A nanobody against a bacterial GIY-YIG nuclease family protein

The surface this binder covers is a mix of strand, helix and loop, with aromatic and aliphatic side chains lying among acidic ones. It belongs to a bacterial GIY-YIG nuclease family protein. All structures and binding outcomes here come from computation rather than measurement.

Target sequence: MARAFYVYILASETRELYVGITNNLARRLVQHRDGTDPYRYVFRHATTRLVHVETAGEARDAIQREKQLKGWTRRRKLALIEETNPAWDDLTVAWRIL

Starting nanobody: QVQLQESGGGLVQAGGSLTLSCAVSGLISRYALVGWFRQAPGKEREFVAAINWIVGNTYYTDSVKGRFTISRDNAKNTVFLQMNSLKPEDTAVYYCAASLRLGGSGYSSPSYYDYWGQGTQVTVSS

The predicted pose of the binder on its target:
């Protein structure tokens, strides 16, 4: 049975960016906010606003996309966010995820 | 890029039921909303229901609340519209639509949606 996988971008107030991947977006966002991220990048940089999400049906596709996004320049990641979320809405609020 | 294909339309008597399906195809999808709109002859396309593909929140126009249910199957990349207690005024071409926009609250406007299906006819006879 196929699952949904999510590639997402978090942002800080100063728009520092974190790219992540998960098969359970709500649970991952709780972990990021509680400081349970193994690398603690999100906690250290306060990148807690969910500003971009993509889905894939296969883990392989999501992993490839995450690697691609992590390799992009900051400018290119900003352009992606501006394309689909120009107001920089916090999607956890807009979608009532938490 | 994203392609949408509706199915499940047909002729049904008033009080009956139909289930519409919207198959979403594409290698990678960045849509947050999938919605159903309908258009009766001589009328503008109107909002029926939408579902947030990512979190599952649902939205309905008032005239279908309690009768229609929108749902998704992420494994099949398919959105369903279960239509119960159908009335002659539900007669229309039903369109599936998807939006790449992640923020905002414009889910009931056709202009919010970037991709559209071909439509499937639903006819409810009295």
């Amino acid at each position: 049975m196929a699952r949904a996988f999510y590639v997402y971008i978090l942002a800080s107030e100063t728009r520092e960016l974190y790219v992540g991947i998960t098969n359970n977006l709500a649970r991952r966002l709780v972990q990021h906010r509680d400081g349970t991220d193994p690398y603690r990048y999100v906690f250290r940089h306060a990148t807690t606003r969910l500003v971009h999400v993509e889905t894939a049906g296969e883990a392989r596709d999501a992993i490839q996309r995450e690697k691609q996004l992590k390799g992009w320049t900051r400018r290119r990641k900003l352009a992606l966010i501006e394309e689909t979320n120009p107001a920089w809405d916090d999607l956890t609020v807009a979608w009532r995820i938490l | 890029q994203v392609q949408l294909q509706e199915s499940g339309g047909g002729l049904v008597q008033a009080g009956g039921s139909l289930t519409l399906s919207c198959a979403v195809s594409g290698l990678i999808s960045r849509y947050a909303l999938v919605g159903w709109f309908r258009q009766a002859p001589g009328k503008e396309r109107e909002f029926v229901a939408a579902i947030n593909w990512i979190v599952g929140n649902t939205y309905y126009t008032d005239s279908v609340k309690g009768r229609f249910t929108i749902s998704r199957d992420n494994a099949k990349n398919t959105v369903f519209l279960q239509m119960n207690s159908l009335k002659p005024e539900d007669t229309a071409v039903y369109y599936c639509a998807a939006s790449l926009r992640l923020g905002g609250s414009g889910y009931s406007s056709p202009s919010y949606y970037d991709y559209w299906g071909q439509g499937t006819q639903v006819t409810v006879s009295s």

Numbering is sequential along each chain, not by an antibody scheme. Every change is to the binder, and each variant is made from and compared with the parent, the best design so far.

Do p.Arg30Gly and p.Asn57Ser leave predicted binding better or worse than the parent's?

Result: Worse. In the parent, CDR1's Arg30 lies against target Glu54 and forms a salt bridge with Glu83, while CDR2's Asn57 hydrogen-bonds to the backbone of target Trp95. The variant has no reliable pose. Glycine cannot make that bridge and serine may fall short, so either could be responsible.

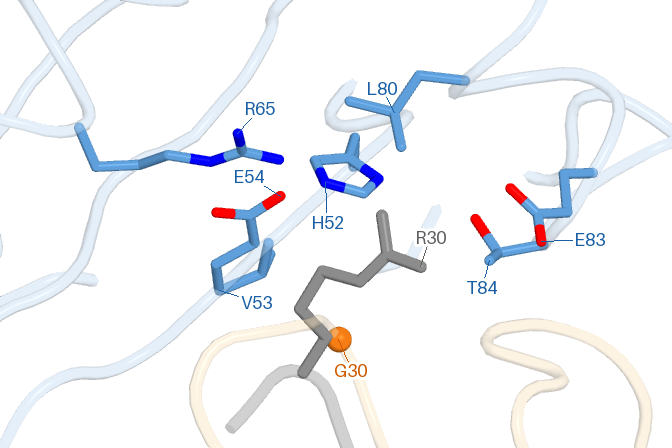
p.Arg30Gly near target Glu54, Arg65 and Glu83, with the old side chain gray, the new one orange and target residues blue. The close-ups each come from a single predicted structure, whose polar contacts are dashed; a bond that most other predictions lack is treated as absent in the text.

Would p.Ser29Asp, p.Val55Asp, p.Leu100Gly and p.Leu102Pro make the modelled binding worse or better?

Result: Far worse, with no dependable pose. CDR3's Leu102 rests on target His52, Thr84, Leu91 and Trp95 and makes backbone hydrogen bonds. Proline lacks a backbone NH, and Asp55 puts charge where valine meets target Trp95 and Ile97. Both are plausible costs, though neither is isolated.

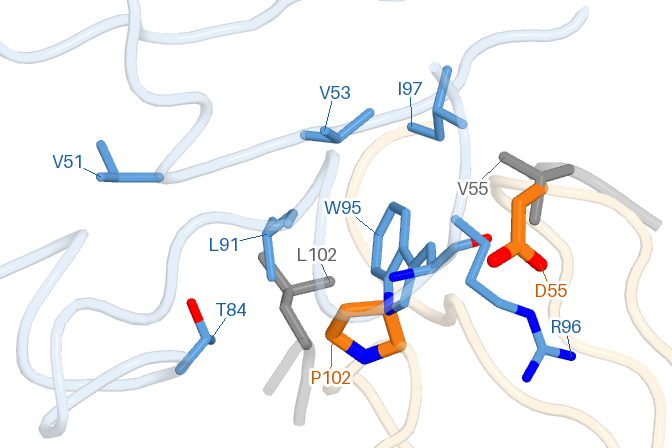
p.Leu102Pro and p.Val55Asp laid onto the parent's pose, near target Thr84, Leu91, Trp95 and Ile97.

Are p.Ser29Gly and p.Gly103Arg predicted to give the target a stronger partner?

Result: No, a weaker one, whose placement is uncertain. The parent's Ser29 pairs backbone to backbone with target Thr55, and Gly103 grazes target Thr84, Asn85, Asp89 and Leu91. Glycine could loosen CDR1, or arginine could crowd CDR3.

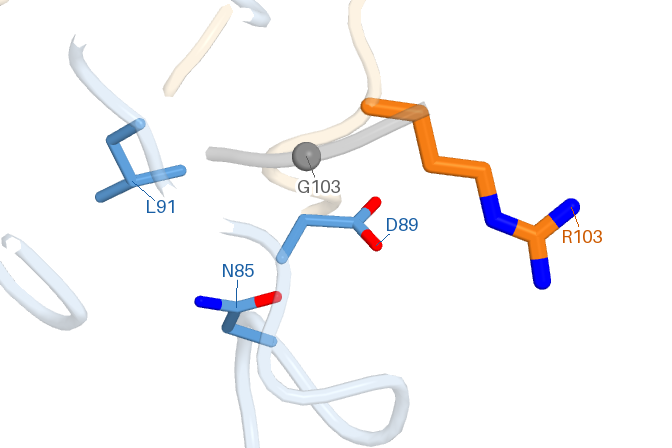
p.Gly103Arg beside target Asn85, Asp89 and Leu91.

Do p.Ser29Thr, p.Arg30Lys, p.Arg101Glu and p.Leu102Tyr make the computed association less stable?

Result: Yes, much less, and no convincing pose emerges. Lysine keeps the charge at 30, but tyrosine may be too bulky for leucine's place by target Leu91 and Trp95. Glu101 also brings negative charge toward an acidic region.

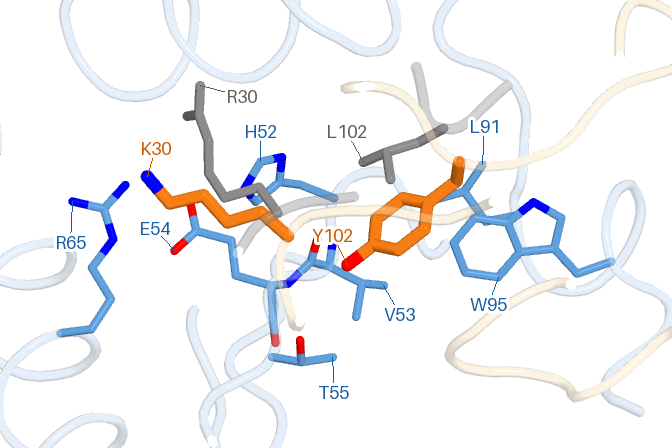
p.Leu102Tyr and p.Arg30Lys laid onto the parent's pose, near target His52, Glu54, Leu91 and Trp95.

Are p.Leu102Gln and p.Gly106Val neutral for predicted binding?

Result: No, they are beneficial, and both are carried forward. Gln102 keeps leucine's backbone bonds and its packing on target Thr84, Leu91 and Trp95, loses the His52 contact, and adds a hydrogen bond to the backbone of target Val53. Its amide seems to satisfy a strand edge that leucine cannot. Position 106 has no lasting contact before or after, so Gln102 is the likelier cause, although it is not tested alone.

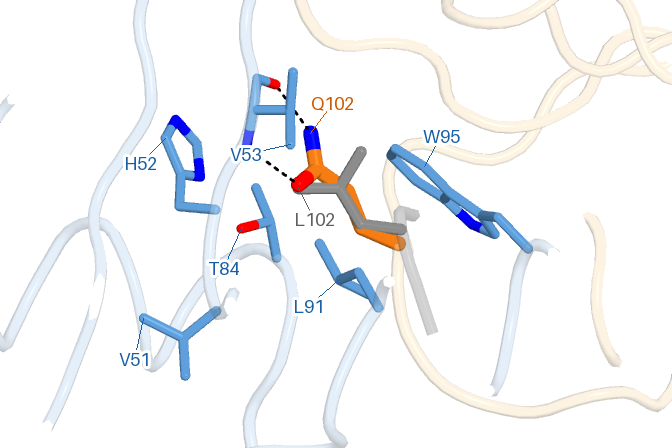
p.Leu102Gln among target His52, Val53, Thr84, Leu91 and Trp95.

Do p.Arg30Leu and p.Gly103Ile weaken or strengthen the modelled association?

Result: They weaken it. Leu30 still meets target Glu54 and removes a positive charge near target Arg65, but offers the nearby acids no partner. Ile103 gains a backbone bond to target Trp95, while binder Gln102 loses its own. Binder Gly104 lets go of target Asp89, and Ile54 of target Thr55, suggesting that the loops settle differently.

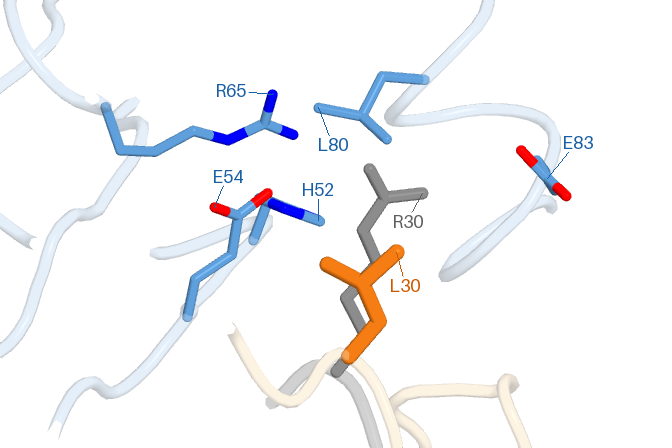
p.Arg30Leu near target Glu54, Arg65 and Glu83.

Do p.Ser29Ala, p.Tyr59Trp, p.Gln102Asn and p.Gly103Gln leave predicted binding better or worse?

Result: Far worse, without a trustworthy pose. Asparagine keeps the amide at 102 but is one carbon shorter, so it may not reach the backbone of target Val53. The other changes could contribute, although binder Tyr59 has no steady contact to lose.

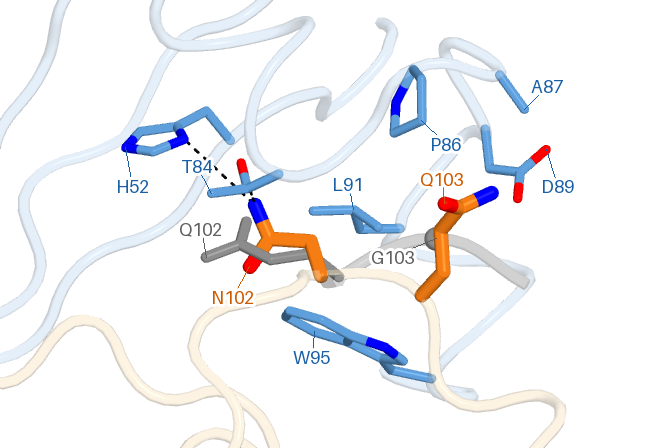
p.Gln102Asn and p.Gly103Gln near target Thr84, Asp89, Leu91 and Trp95.

Would p.Arg30Ile and p.Gly103Thr make the computed binding worse or better?

Result: Worse. Ile30 stays against target Glu54, Thr103 meets target Asp89, and binder Leu27 and Ile28 gain packing. However, binder Asn57 loses its bond to target Trp95, and Gly104 its bond to target Asp89. The added packing apparently does not repay the lost charge and polar contacts.

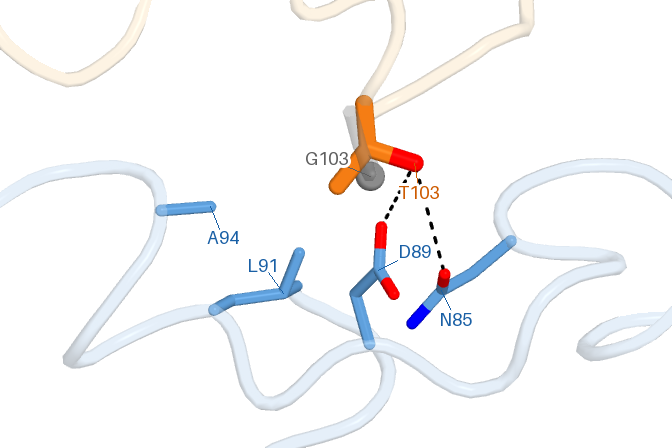
p.Gly103Thr beside target Asn85, Asp89 and Leu91.

Are p.Arg30Asp and p.Asn52Ser expected to give the target a stronger partner?

Result: No, a much weaker one, with no settled pose. Asp30 would place an acid beside target Glu54 and Glu83, where repulsion is likely. Ser52 also shortens a CDR2 side chain that rests on target Trp95.

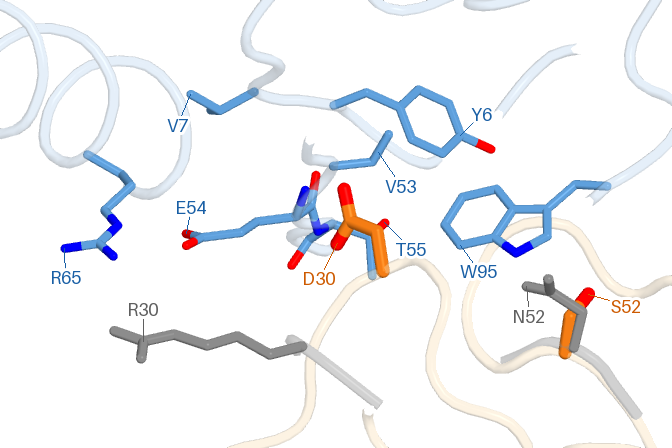
p.Arg30Asp and p.Asn52Ser laid onto the parent's pose, near target Glu54, Arg65 and Trp95.

Do p.Ser29Met, p.Ile54Leu, p.Leu100Lys and p.Gly103Trp make the predicted association less stable?

Result: Yes, far less, and the pose is unresolved. The parent's Ile54 fits against target Tyr6, Val53, Thr55 and Trp95, and leucine's different branching may suit that patch poorly. Methionine and tryptophan also add bulk where small residues lie close to the target.

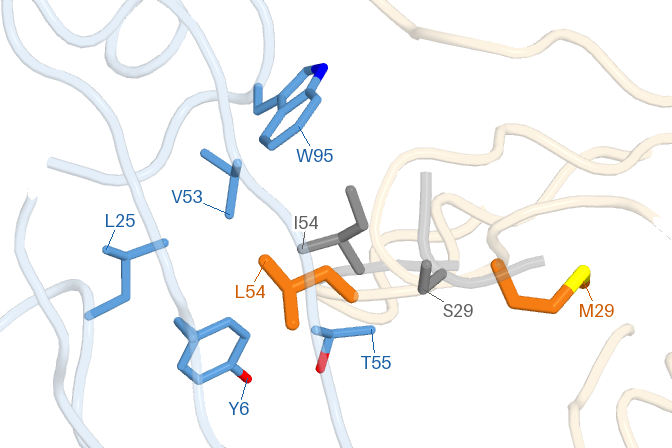
p.Ile54Leu and p.Ser29Met laid onto the parent's pose, near target Tyr6, Val53, Thr55 and Trp95.

Are p.Tyr59Trp and p.Gly103Arg neutral for modelled binding?

Result: No, they are detrimental. Position 59 remains out of steady contact. Arg103 makes a backbone bond to target Trp95 but no salt bridge with Asp89. The pose moves, and binder Gln102 and Gly104 lose backbone bonds to those two target residues, respectively. Crowding at 103 is a reasonable inference.

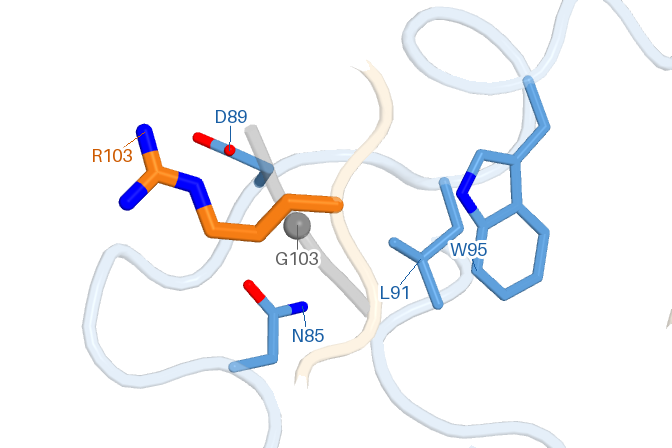
p.Gly103Arg near target Asp89, Leu91 and Trp95.

Do p.Asn52Phe and p.Ile54Tyr weaken or strengthen the computed association?

Result: They weaken it greatly, leaving no credible pose. Both original residues lie against target Trp95, and Ile54 also meets target Tyr6 and Val53. Two aromatic rings probably overfill this space.

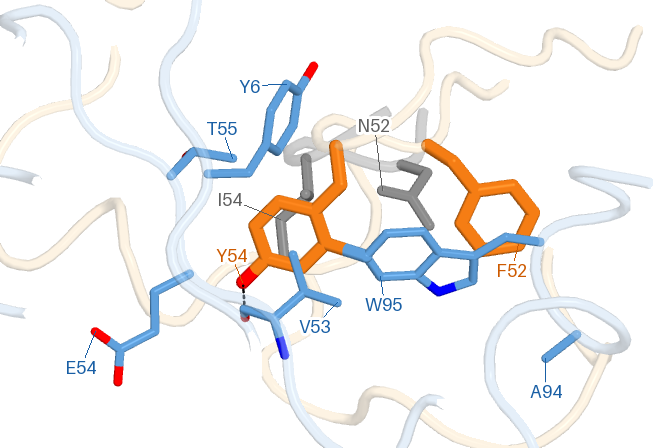
p.Ile54Tyr and p.Asn52Phe near target Tyr6, Val53 and Trp95.

Do p.Ser29Lys, p.Leu100Tyr, p.Arg101Tyr and p.Gln102Lys leave predicted binding better or worse?

Result: Far worse. In a shifted pose, Tyr101 bonds to target Asp89 and lies on Leu91, Ala94 and Trp95, while binder Tyr31 reaches target His52, Val53 and Thr84. But positions 29, 100 and 102 have no stable contact, and binder Arg30 and Ile54 lose packing. The new contacts seem a poor trade for the old anchors.

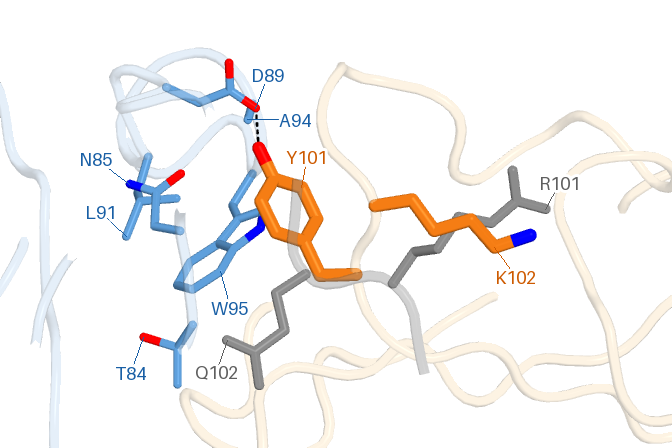
p.Gln102Lys and p.Arg101Tyr near target Thr84, Asp89 and Trp95, with the old binder laid onto the new pose.

Would p.Arg30His and p.Arg101Ser make the modelled binding worse or better?

Result: Worse. His30 keeps the contact with target Glu54 and adds His52, while position 101 only brushes target Thr84 either way. The contacts do not explain the decline, though both changes remove positive charge near an acidic surface.

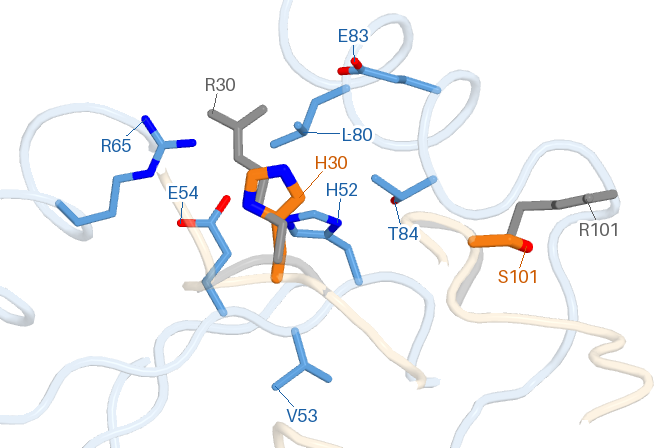
p.Arg30His and p.Arg101Ser near target His52, Glu54, Glu83 and Thr84.

Are p.Asn57Arg and p.Gly103Ser predicted to give the target a stronger partner?

Result: No, a roughly equivalent one, so the parent stays. Ser103 hydrogen-bonds to target Asn85 and Asp89, and binder Leu27 and Ile28 gain packing, though Gly104 loses its Asp89 bond. Arg57 trades the bond to target Trp95 for contact with the like-charged target Arg96. Gains and losses may cancel.

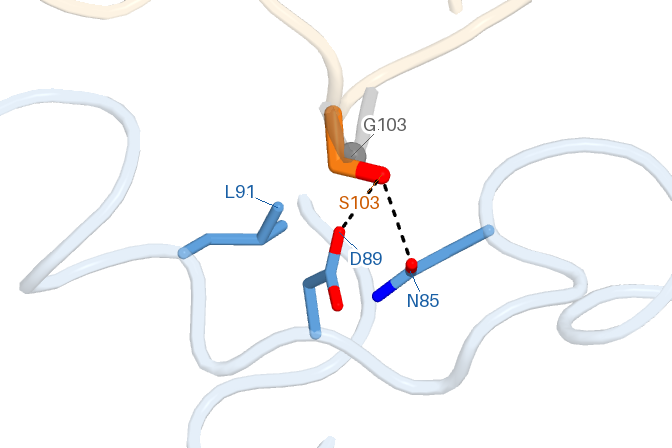
p.Gly103Ser beside target Asn85, Asp89 and Leu91.

Do p.Trp53Arg, p.Ile54Val, p.Tyr59Phe and p.Gly104Pro make the computed association less stable?

Result: No, it becomes more stable, and all four are carried forward. Val54 gives up target Thr55 but keeps Tyr6, Val53 and Trp95. Pro104 replaces a backbone bond to target Asp89 with packing on Asp89 and Ala94, and may stiffen CDR3. Arg53, like the tryptophan, makes only glancing contact, and Phe59 has no steady partner. As the pose shifts, binder Ile28 settles on target Glu54, Ala56 and Asp61, while Gln102 loses its backbone bond to target Trp95. No single change can take the credit.

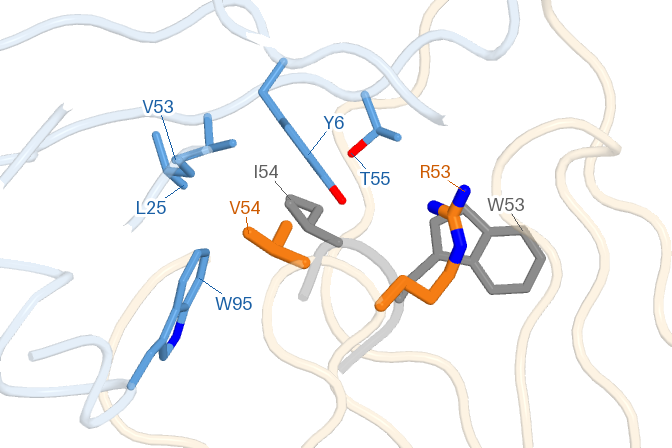
p.Ile54Val and p.Trp53Arg near target Tyr6, Val53, Thr55 and Trp95.

Are p.Leu27Phe, p.Ile28Thr, p.Leu100Phe and p.Gly103Arg neutral for predicted binding?

Result: No, they are highly detrimental, and the binder cannot be placed reliably. In this parent, Leu27 meets target Asp61, Ile28 lies across target Glu54, Ala56, Asp61 and Arg65, and Gly103 bonds to target Trp95. Threonine offers less nonpolar surface, and arginine may again crowd CDR3.

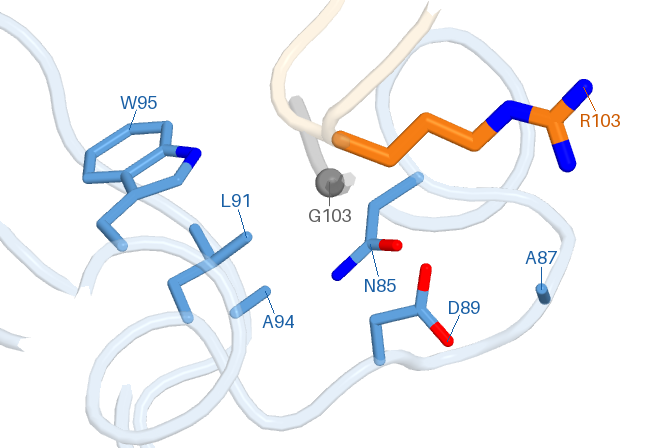
p.Gly103Arg near target Asn85, Asp89, Leu91 and Trp95.

Do p.Leu27Ile, p.Arg30Thr, p.Arg53Met and p.Gly103Leu weaken or strengthen the modelled association?

Result: They weaken it greatly. Ile27 holds on to target Asp61, but Met53 drifts out of contact. Thr30 keeps only target Glu54, losing arginine's packing on His52 and Leu80 and its salt bridge with Glu83, a likely cost. Leu103 takes over from binder Pro104 on target Asp89, and the backbone bond to target Trp95 passes back to binder Gln102. Framework Asn74 also leaves target Thr55.

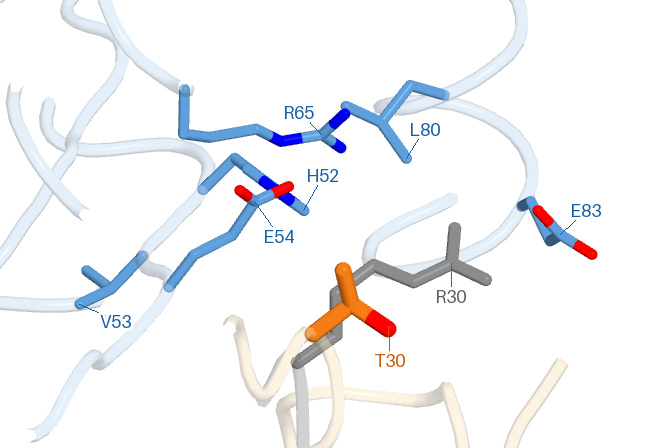
p.Arg30Thr near target His52, Glu54, Leu80 and Glu83.

The best design overall carries p.Trp53Arg, p.Ile54Val, p.Tyr59Phe, p.Leu102Gln, p.Gly104Pro and p.Gly106Val. It is predicted to bind far better than the start, with moderate confidence in its interface.

Final sequence: QVQLQESGGGLVQAGGSLTLSCAVSGLISRYALVGWFRQAPGKEREFVAAINRVVGNTFYTDSVKGRFTISRDNAKNTVFLQMNSLKPEDTAVYYCAASLRQGPSVYSSPSYYDYWGQGTQVTVSS

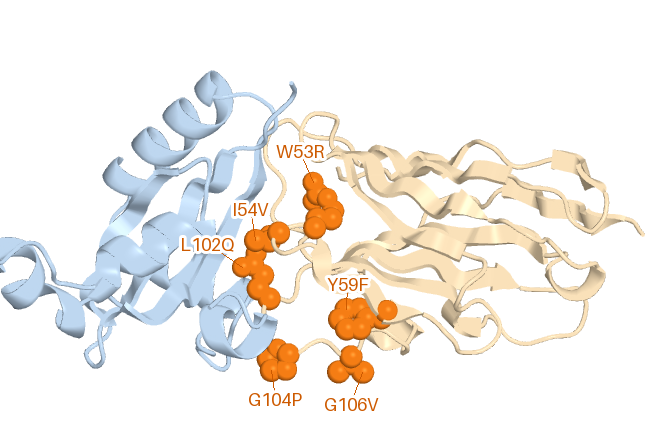
The whole final complex, with the target pale blue, the binder pale orange and side chains that differ from the start as orange spheres.

Because changes always come in groups, the preferences at single positions are inferences. In CDR1, the predictions favor nonpolar Leu27 and Ile28 by target Asp61, Ser29 pairing its backbone with target Thr55, and the length and charge of Arg30 between target Glu54 and Glu83. In CDR2, they favor compact, branched side chains at 54 and 55 around target Trp95, with Asn57 bonding to its backbone. In CDR3, they favor Gln102, long enough to lie on target Thr84, Leu91 and Trp95 and polar enough to bond to Val53, followed by glycine or perhaps serine at 103 and proline at 104.

The predictions argue against replacing Ser29 or Arg30, putting an acid at 55 or aromatic rings at 52 and 54, adding bulk at 103, and placing proline, tyrosine, asparagine or lysine at 102.